Student: The target is the bacterial ferric uptake regulation protein. Its sequence is: MSETFIPKFYGYLKERGLKWTPERKKVFEEAFNIQGHFEAEDLAYRLRKKGSRVSKATVYRTLPILVKAGLIKEAIHGEKRLCYECVREGERHDHLICLKCGEIVEFKKSSLRKIEEEICRENQFEPQKVLIEIFGYCKKCQ

The starting 65-residue minibinder is: GRLYRAARRRVRAFMVGLYYAAYILARRSPDDYDPELTELFDRLDRQDRAFERVLDRIRELEARQ

Predicted starting complex, target first:
Amino acid sequence: MSETFIPKFYGYLKERGLKWTPERKKVFEEAFNIQGHFEAEDLAYRLRKKGSRVSKATVYRTLPILVKAGLIKEAIHGEKRLCYECVREGERHDHLICLKCGEIVEFKKSSLRKIEEEICRENQFEPQKVLIEIFGYCKKCQ
Amino acid sequence: GRLYRAARRRVRAFMVGLYYAAYILARRSPDDYDPELTELFDRLDRQDRAFERVLDRIRELEARQ
Repeated sequence: MSETFIPKFYGYLKERGLKWTPERKKVFEEAFNIQGHFEAEDLAYRLRKKGSRVSKATVYRTLPILVKAGLIKEAIHGEKRLCYECVREGERHDHLICLKCGEIVEFKKSSLRKIEEEICRENQFEPQKVLIEIFGYCKKCQ
Repeated sequence: GRLYRAARRRVRAFMVGLYYAAYILARRSPDDYDPELTELFDRLDRQDRAFERVLDRIRELEARQ
């Protein structure tokens, strides 16, 4: 699964003069084996359970590189936690995010695309990326 | 045991906070090879490993109880 994105990651590293290391490759590959959202600590744990000697520092240093390369995106910026999600071709991930417990509910609503298009057209704006996040409280946290 | 798990949980939360601060600095930096950020992460790794050794010792001593 991650093999389809290895050339993109390698290309980004080469362009920036960054070293292609076995450790960075392992972080990238493990991240792309996760469906949905993950935290840096979950990624580090998964690597450790597989017997990898990749350090937490390597995980935390590699994640911003992957974000800058457009291979993963940050999903939550609240005070409770930061989560990540792999960017896969053709995918858009709109979310409901609980401010108390951090629960994330993915949604897709095709009618939103028409509204976004209308807004952009009315403002002569050429969109490159659209993300919708709704912050609130889930049923448990009300 | 219980003492080990409680201590590990607290150490993990503390270290995650520090790693997160370093992550934000790295995310904001235009220089992917910033040597000061590299040293910061290396120091965090050393500290994390030092805590892990203390936690291991706590686990060993608790197991004797």

Where do they meet?

Tutor: Mainly along the target's helical stretch from K56 to K68, plus E41, a patch around L18, and strand residues E74, L82 and Y84. The binder contributes two helices and their connecting loop. All structures and binding effects here are computed, not measured.

Student: In which direction does Y20Q push binding?

Tutor: Upward, in the prediction, so this mutant becomes the parent sequence, the base for further mutations. In the binder's first helix, tyrosine rests against target L82, whereas glutamine only grazes the target. The contacts don't explain the gain.

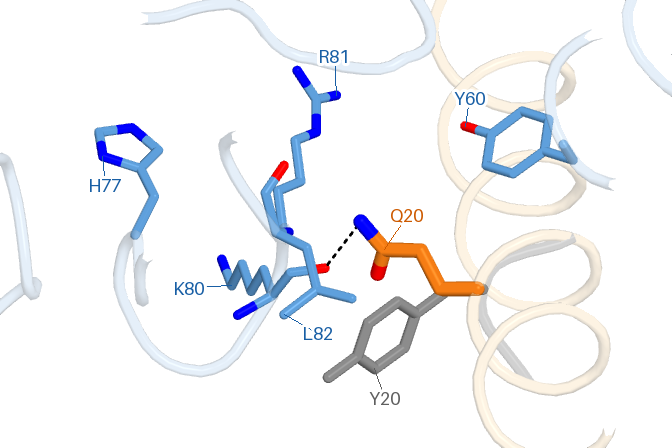
Y20Q near target Y60 and L82, with the old side chain gray, the new one orange and target residues blue. The close-ups each come from a single predicted structure, whose polar contacts are dashed; the description keeps to bonds found in a majority of the models.

Student: Does Y23L/D32Y/Y33M weaken the interaction?

Tutor: Yes, predicted binding falls sharply. In the parent sequence, Y23 nestles among target L63, P64, L82 and Y84, while loop residues D32 and Y33 touch target L18. The mutant cannot be placed reliably, and no single mutation can be blamed.

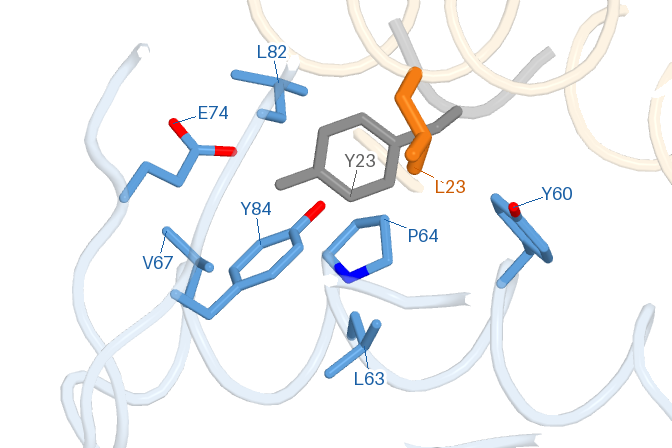
Y23L among target L63, P64, E74, L82 and Y84.

Student: Would D32Y alone make a stronger or weaker binder?

Tutor: Weaker, as modelled. Aspartate forms salt bridges with target R16 and K68. Tyrosine lies against both and hydrogen-bonds to target Y12, but apparently that cannot replace the negative charge.

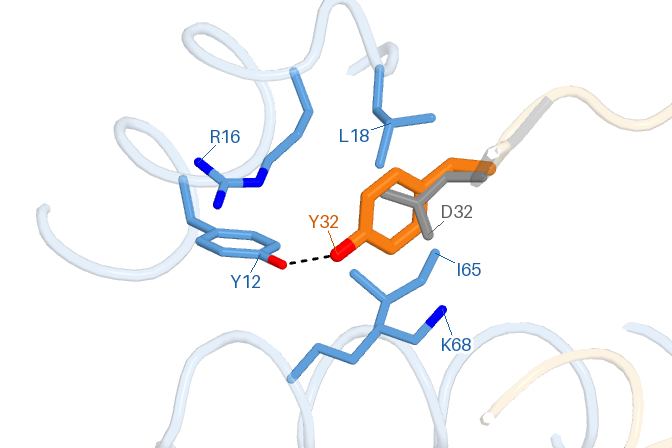
D32Y near target Y12, R16, L18 and K68.

Student: What does Y33N do to the strength of the complex?

Tutor: It is predicted to strengthen it, and joins the parent sequence. This loop position trades packing against target L18 for a hydrogen bond to the target's G17 backbone, which may suit a small polar side chain.

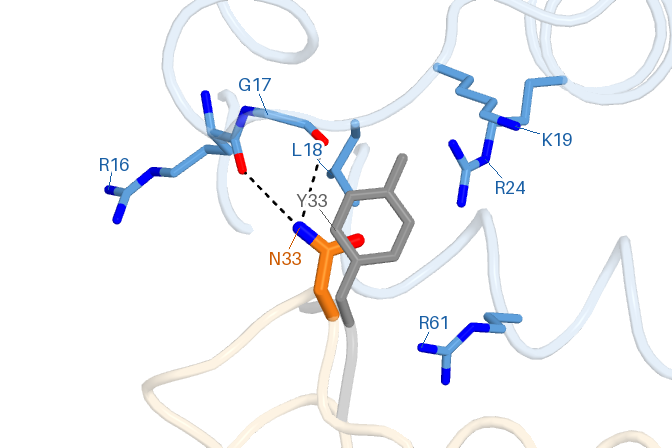
Y33N beside target G17 and L18.

Student: Does R27Y leave binding unchanged?

Tutor: No, computed binding goes down. Both side chains reach from the first helix to target P64 and V67, but only arginine pairs with the negative charge of target E74, probably the important difference.

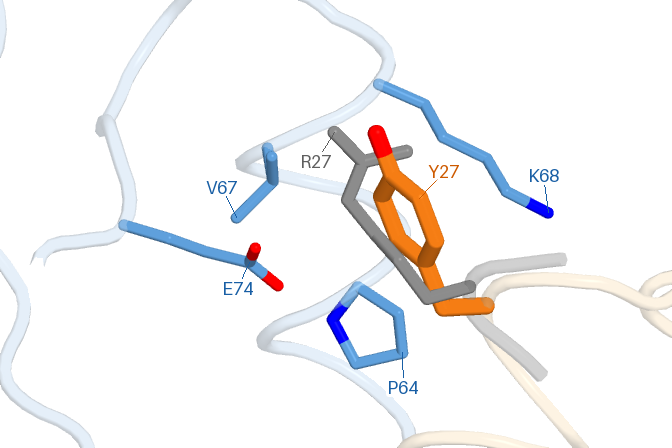
R27Y near target P64, V67, K68 and E74.

Student: Which way does V16R push binding?

Tutor: Nowhere; the prediction stays put. Either first-helix side chain leans on target E41, and arginine gains no salt bridge despite its opposite charge. Valine stays.

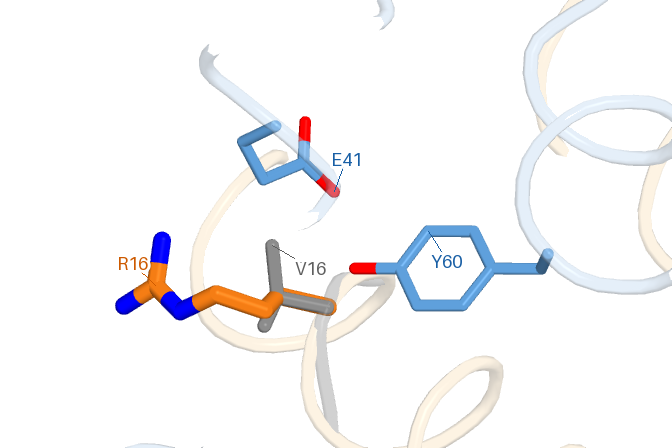
V16R near target E41 and Y60.

Student: Does Y19L weaken the interaction?

Tutor: No, the modelled interaction tightens, and the parent sequence takes leucine. It keeps tyrosine's contacts with target A57 and Y60 but loses target K56. One turn along the first helix, binder Y23 gains a hydrogen bond to target Y84, so the smaller residue may let the helix settle better.

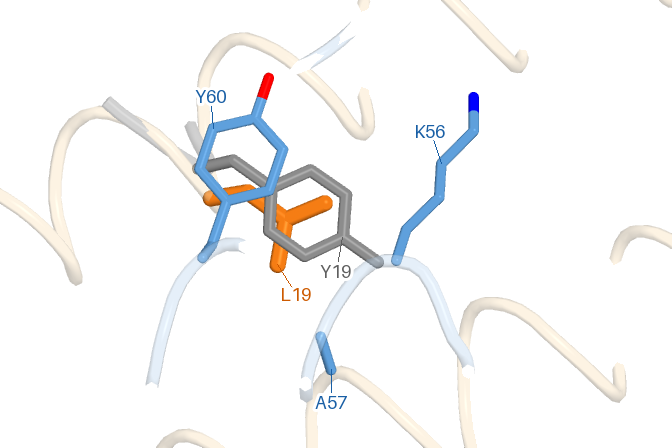
Y19L beside target K56, A57 and Y60.

Student: With R12D, would you call the binder stronger or weaker?

Tutor: Neither; predicted binding is comparable, so the parent sequence stands. Arginine on the first helix sits near the positive target residues R48 and K56, while aspartate forms a salt bridge with the latter. That looks favorable, yet brings no clear gain.

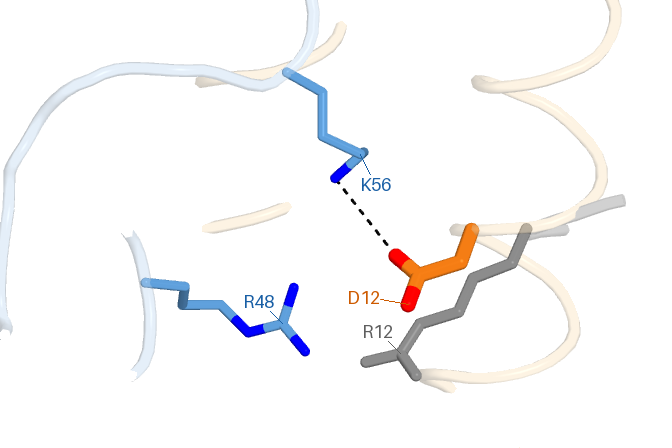
R12D near target R48 and K56.

Student: What does L19R/Q20L/D32E do to the complex?

Tutor: It greatly weakens predicted binding, leaving no dependable pose. Binder L19 normally contacts target A57 and Y60, Q20 skims the surface, and D32 pairs with target K68. Burying a charge at position 19 could be costly, but this mutant doesn't isolate that.

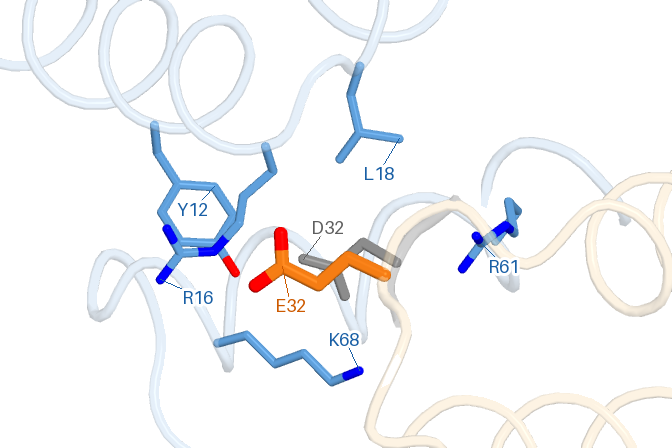
D32E, overlaid on the parent sequence's pose, near target Y12, R61 and K68.

Student: Does L19I leave binding unchanged?

Tutor: No, computed binding drops steeply, with no trustworthy pose to inspect. Isoleucine is as large as leucine but branches nearer the backbone, which may spoil the fit against target A57 and Y60.

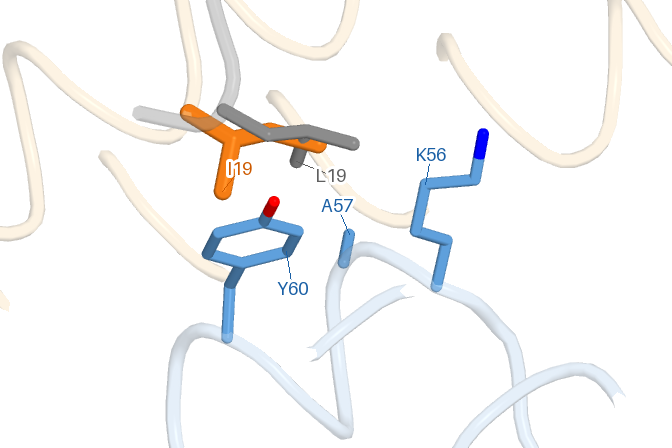
L19I beside target K56, A57 and Y60.

Student: In which direction does L19N move binding?

Tutor: Far downward, in the prediction. Asparagine still meets target Y60 but loses target A57, and binder Y23 loses its hydrogen bond to target Y84. Position 19 seems to need both nonpolar surface and a suitable shape.

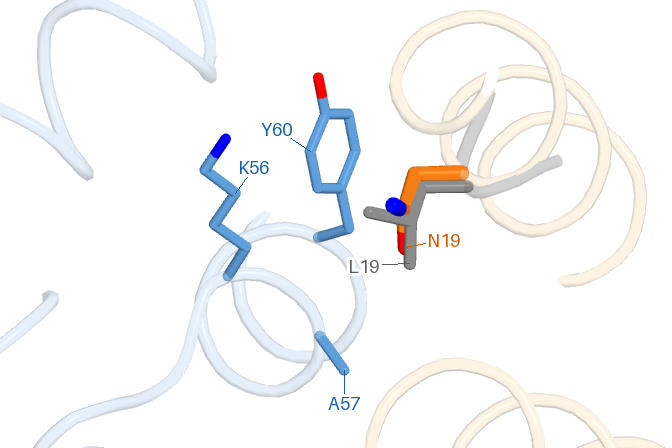
L19N beside target K56, A57 and Y60.

Student: Does D32G weaken the interaction?

Tutor: Yes, it is expected to. Aspartate hydrogen-bonds to target Y12 and pairs with target K68, while glycine merely brushes target L18. As with D32Y, losing the charge is a likely cause.

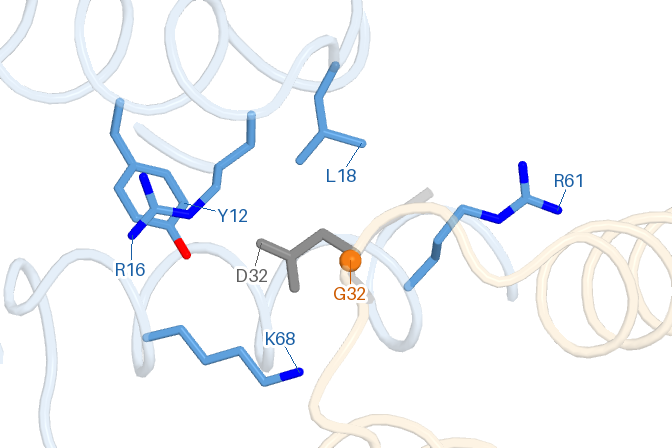
D32G near target Y12, L18 and K68.

Student: Would F41A give a stronger or weaker binder?

Tutor: Much weaker, by prediction. Phenylalanine on the second helix presses against target Y60 and R61. With alanine, no convincing pose emerges, suggesting that the ring anchors this helix.

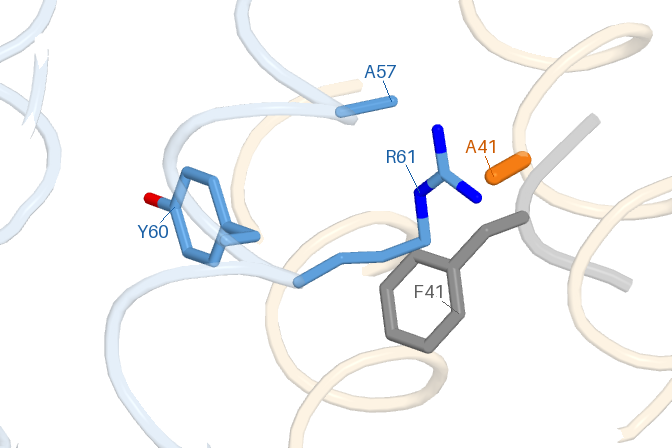
F41A near target A57, Y60 and R61.

Student: What does R12D/G17P/I24R do to the strength of the complex?

Tutor: It strengthens the modelled complex, and all three first-helix mutations enter the parent sequence. Binder D12 replaces repulsion from target K56 with a salt bridge, though it lies near the negative target E41. Positions 17 and 24 make no steady target contact before or after, and proline usually disrupts helices. Since R12D alone changes little, at least one companion seems necessary, but the contacts don't show why.

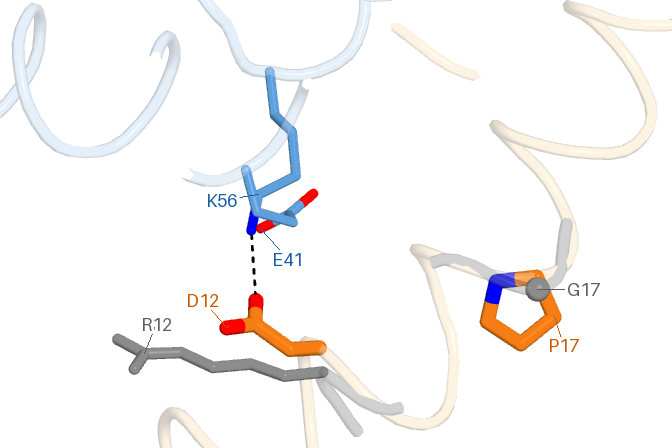
R12D and G17P, with target E41 and K56.

Student: Does Q20V leave binding unchanged?

Tutor: Yes, essentially, as computed. Valine meets target L82 where glutamine hardly reaches target Y60, but that brings no evident benefit, so glutamine stays.

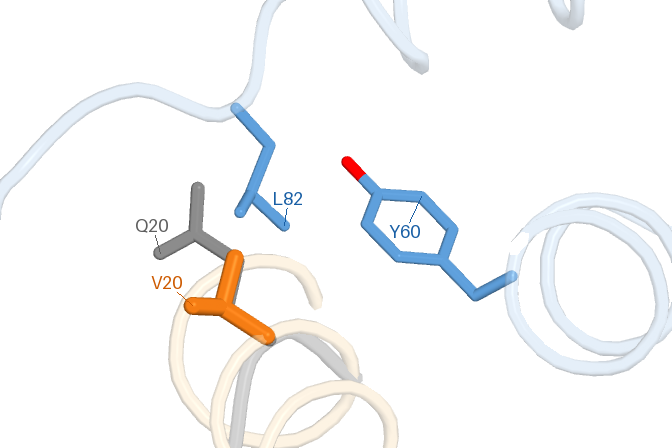
Q20V near target Y60 and L82.

Student: Which way does V16N/Y23R/T38Y push binding?

Tutor: Downward, the prediction says. Binder position 16 swaps packing against target E41 for a hydrogen bond to target K56. Position 23 gains target Y60 but loses target L63 and the hydrogen bond to target E74. Position 38, on the second helix, keeps its backbone hydrogen bond to target R61. Losing the Y23 ring may matter, but the effects can't be separated.

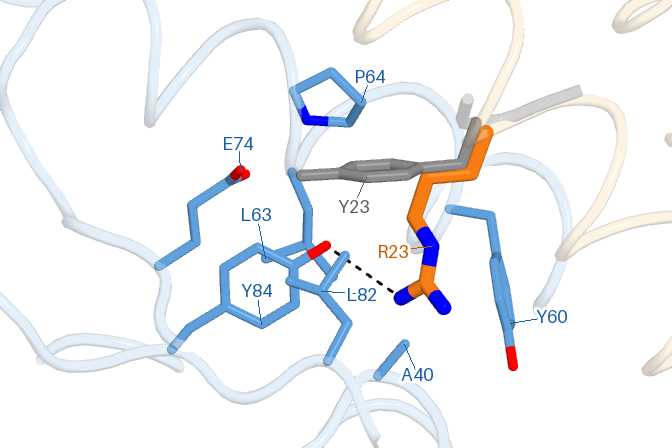
Y23R among target Y60, L63, E74 and Y84.

Student: Does Q20E weaken the interaction?

Tutor: No, the predicted interaction is essentially unaffected, and the mutation isn't kept. Glutamate lies more fully against target Y60 than glutamine does, but this contact seems to count for little.

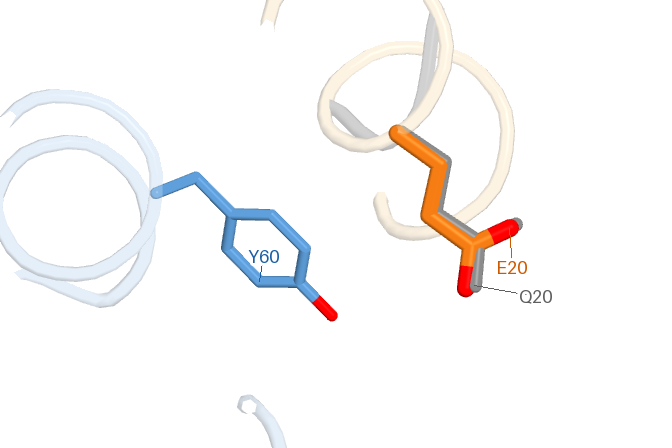
Q20E beside target Y60.

Student: If L44V were made, would the binder be stronger or weaker?

Tutor: Weaker, as modelled. Both side chains scarcely reach target A57, so direct contact doesn't explain it. Binder D42 loses its salt bridge to target R61, perhaps because valine, a poorer helix former, unsettles the second helix.

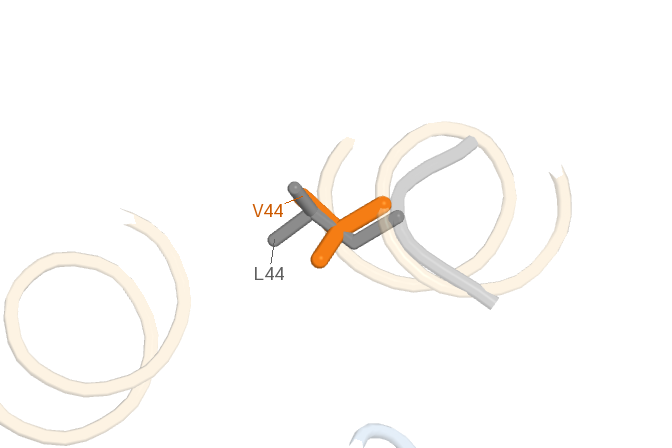
L44V in the binder, with no target residue close enough to draw.

Student: Which mutant ranks highest overall?

Tutor: R12D/G17P/Y19L/Y20Q/I24R/Y33N, which is predicted to bind far better than the start. Its sequence is: GRLYRAARRRVDAFMVPLLQAAYRLARRSPDDNDPELTELFDRLDRQDRAFERVLDRIRELEARQ

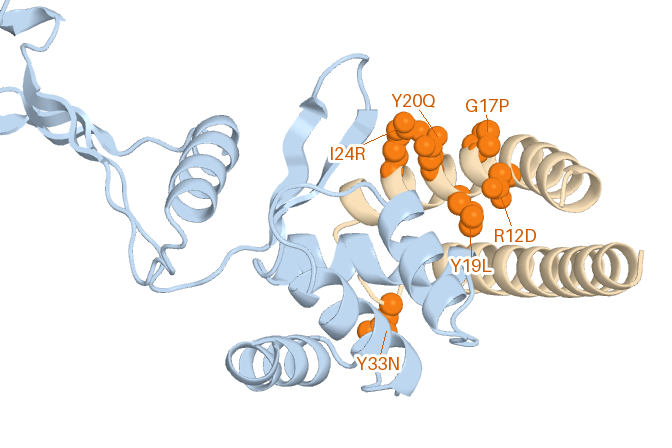
The final complex, with the target pale blue, the binder pale orange and side chains that differ from the start as orange spheres.

Student: So what does this target want from a binder?

Tutor: The predictions favor a hydrophobic center: leucine at binder position 19 against target A57 and Y60, and phenylalanine at 41 against target Y60 and R61. Binder Y23 adds packing and hydrogen bonds to target E74 and Y84, though no mutant tests it alone.

Around that center, they favor complementary charges, with binder D32 facing target R16 and K68, and binder R27 facing target E74. Asparagine suits loop position 33, and position 20 accepts glutamine, valine or glutamate. They disfavor isoleucine or asparagine at 19, alanine at 41, valine at 44, and removing the charge at 27 or 32.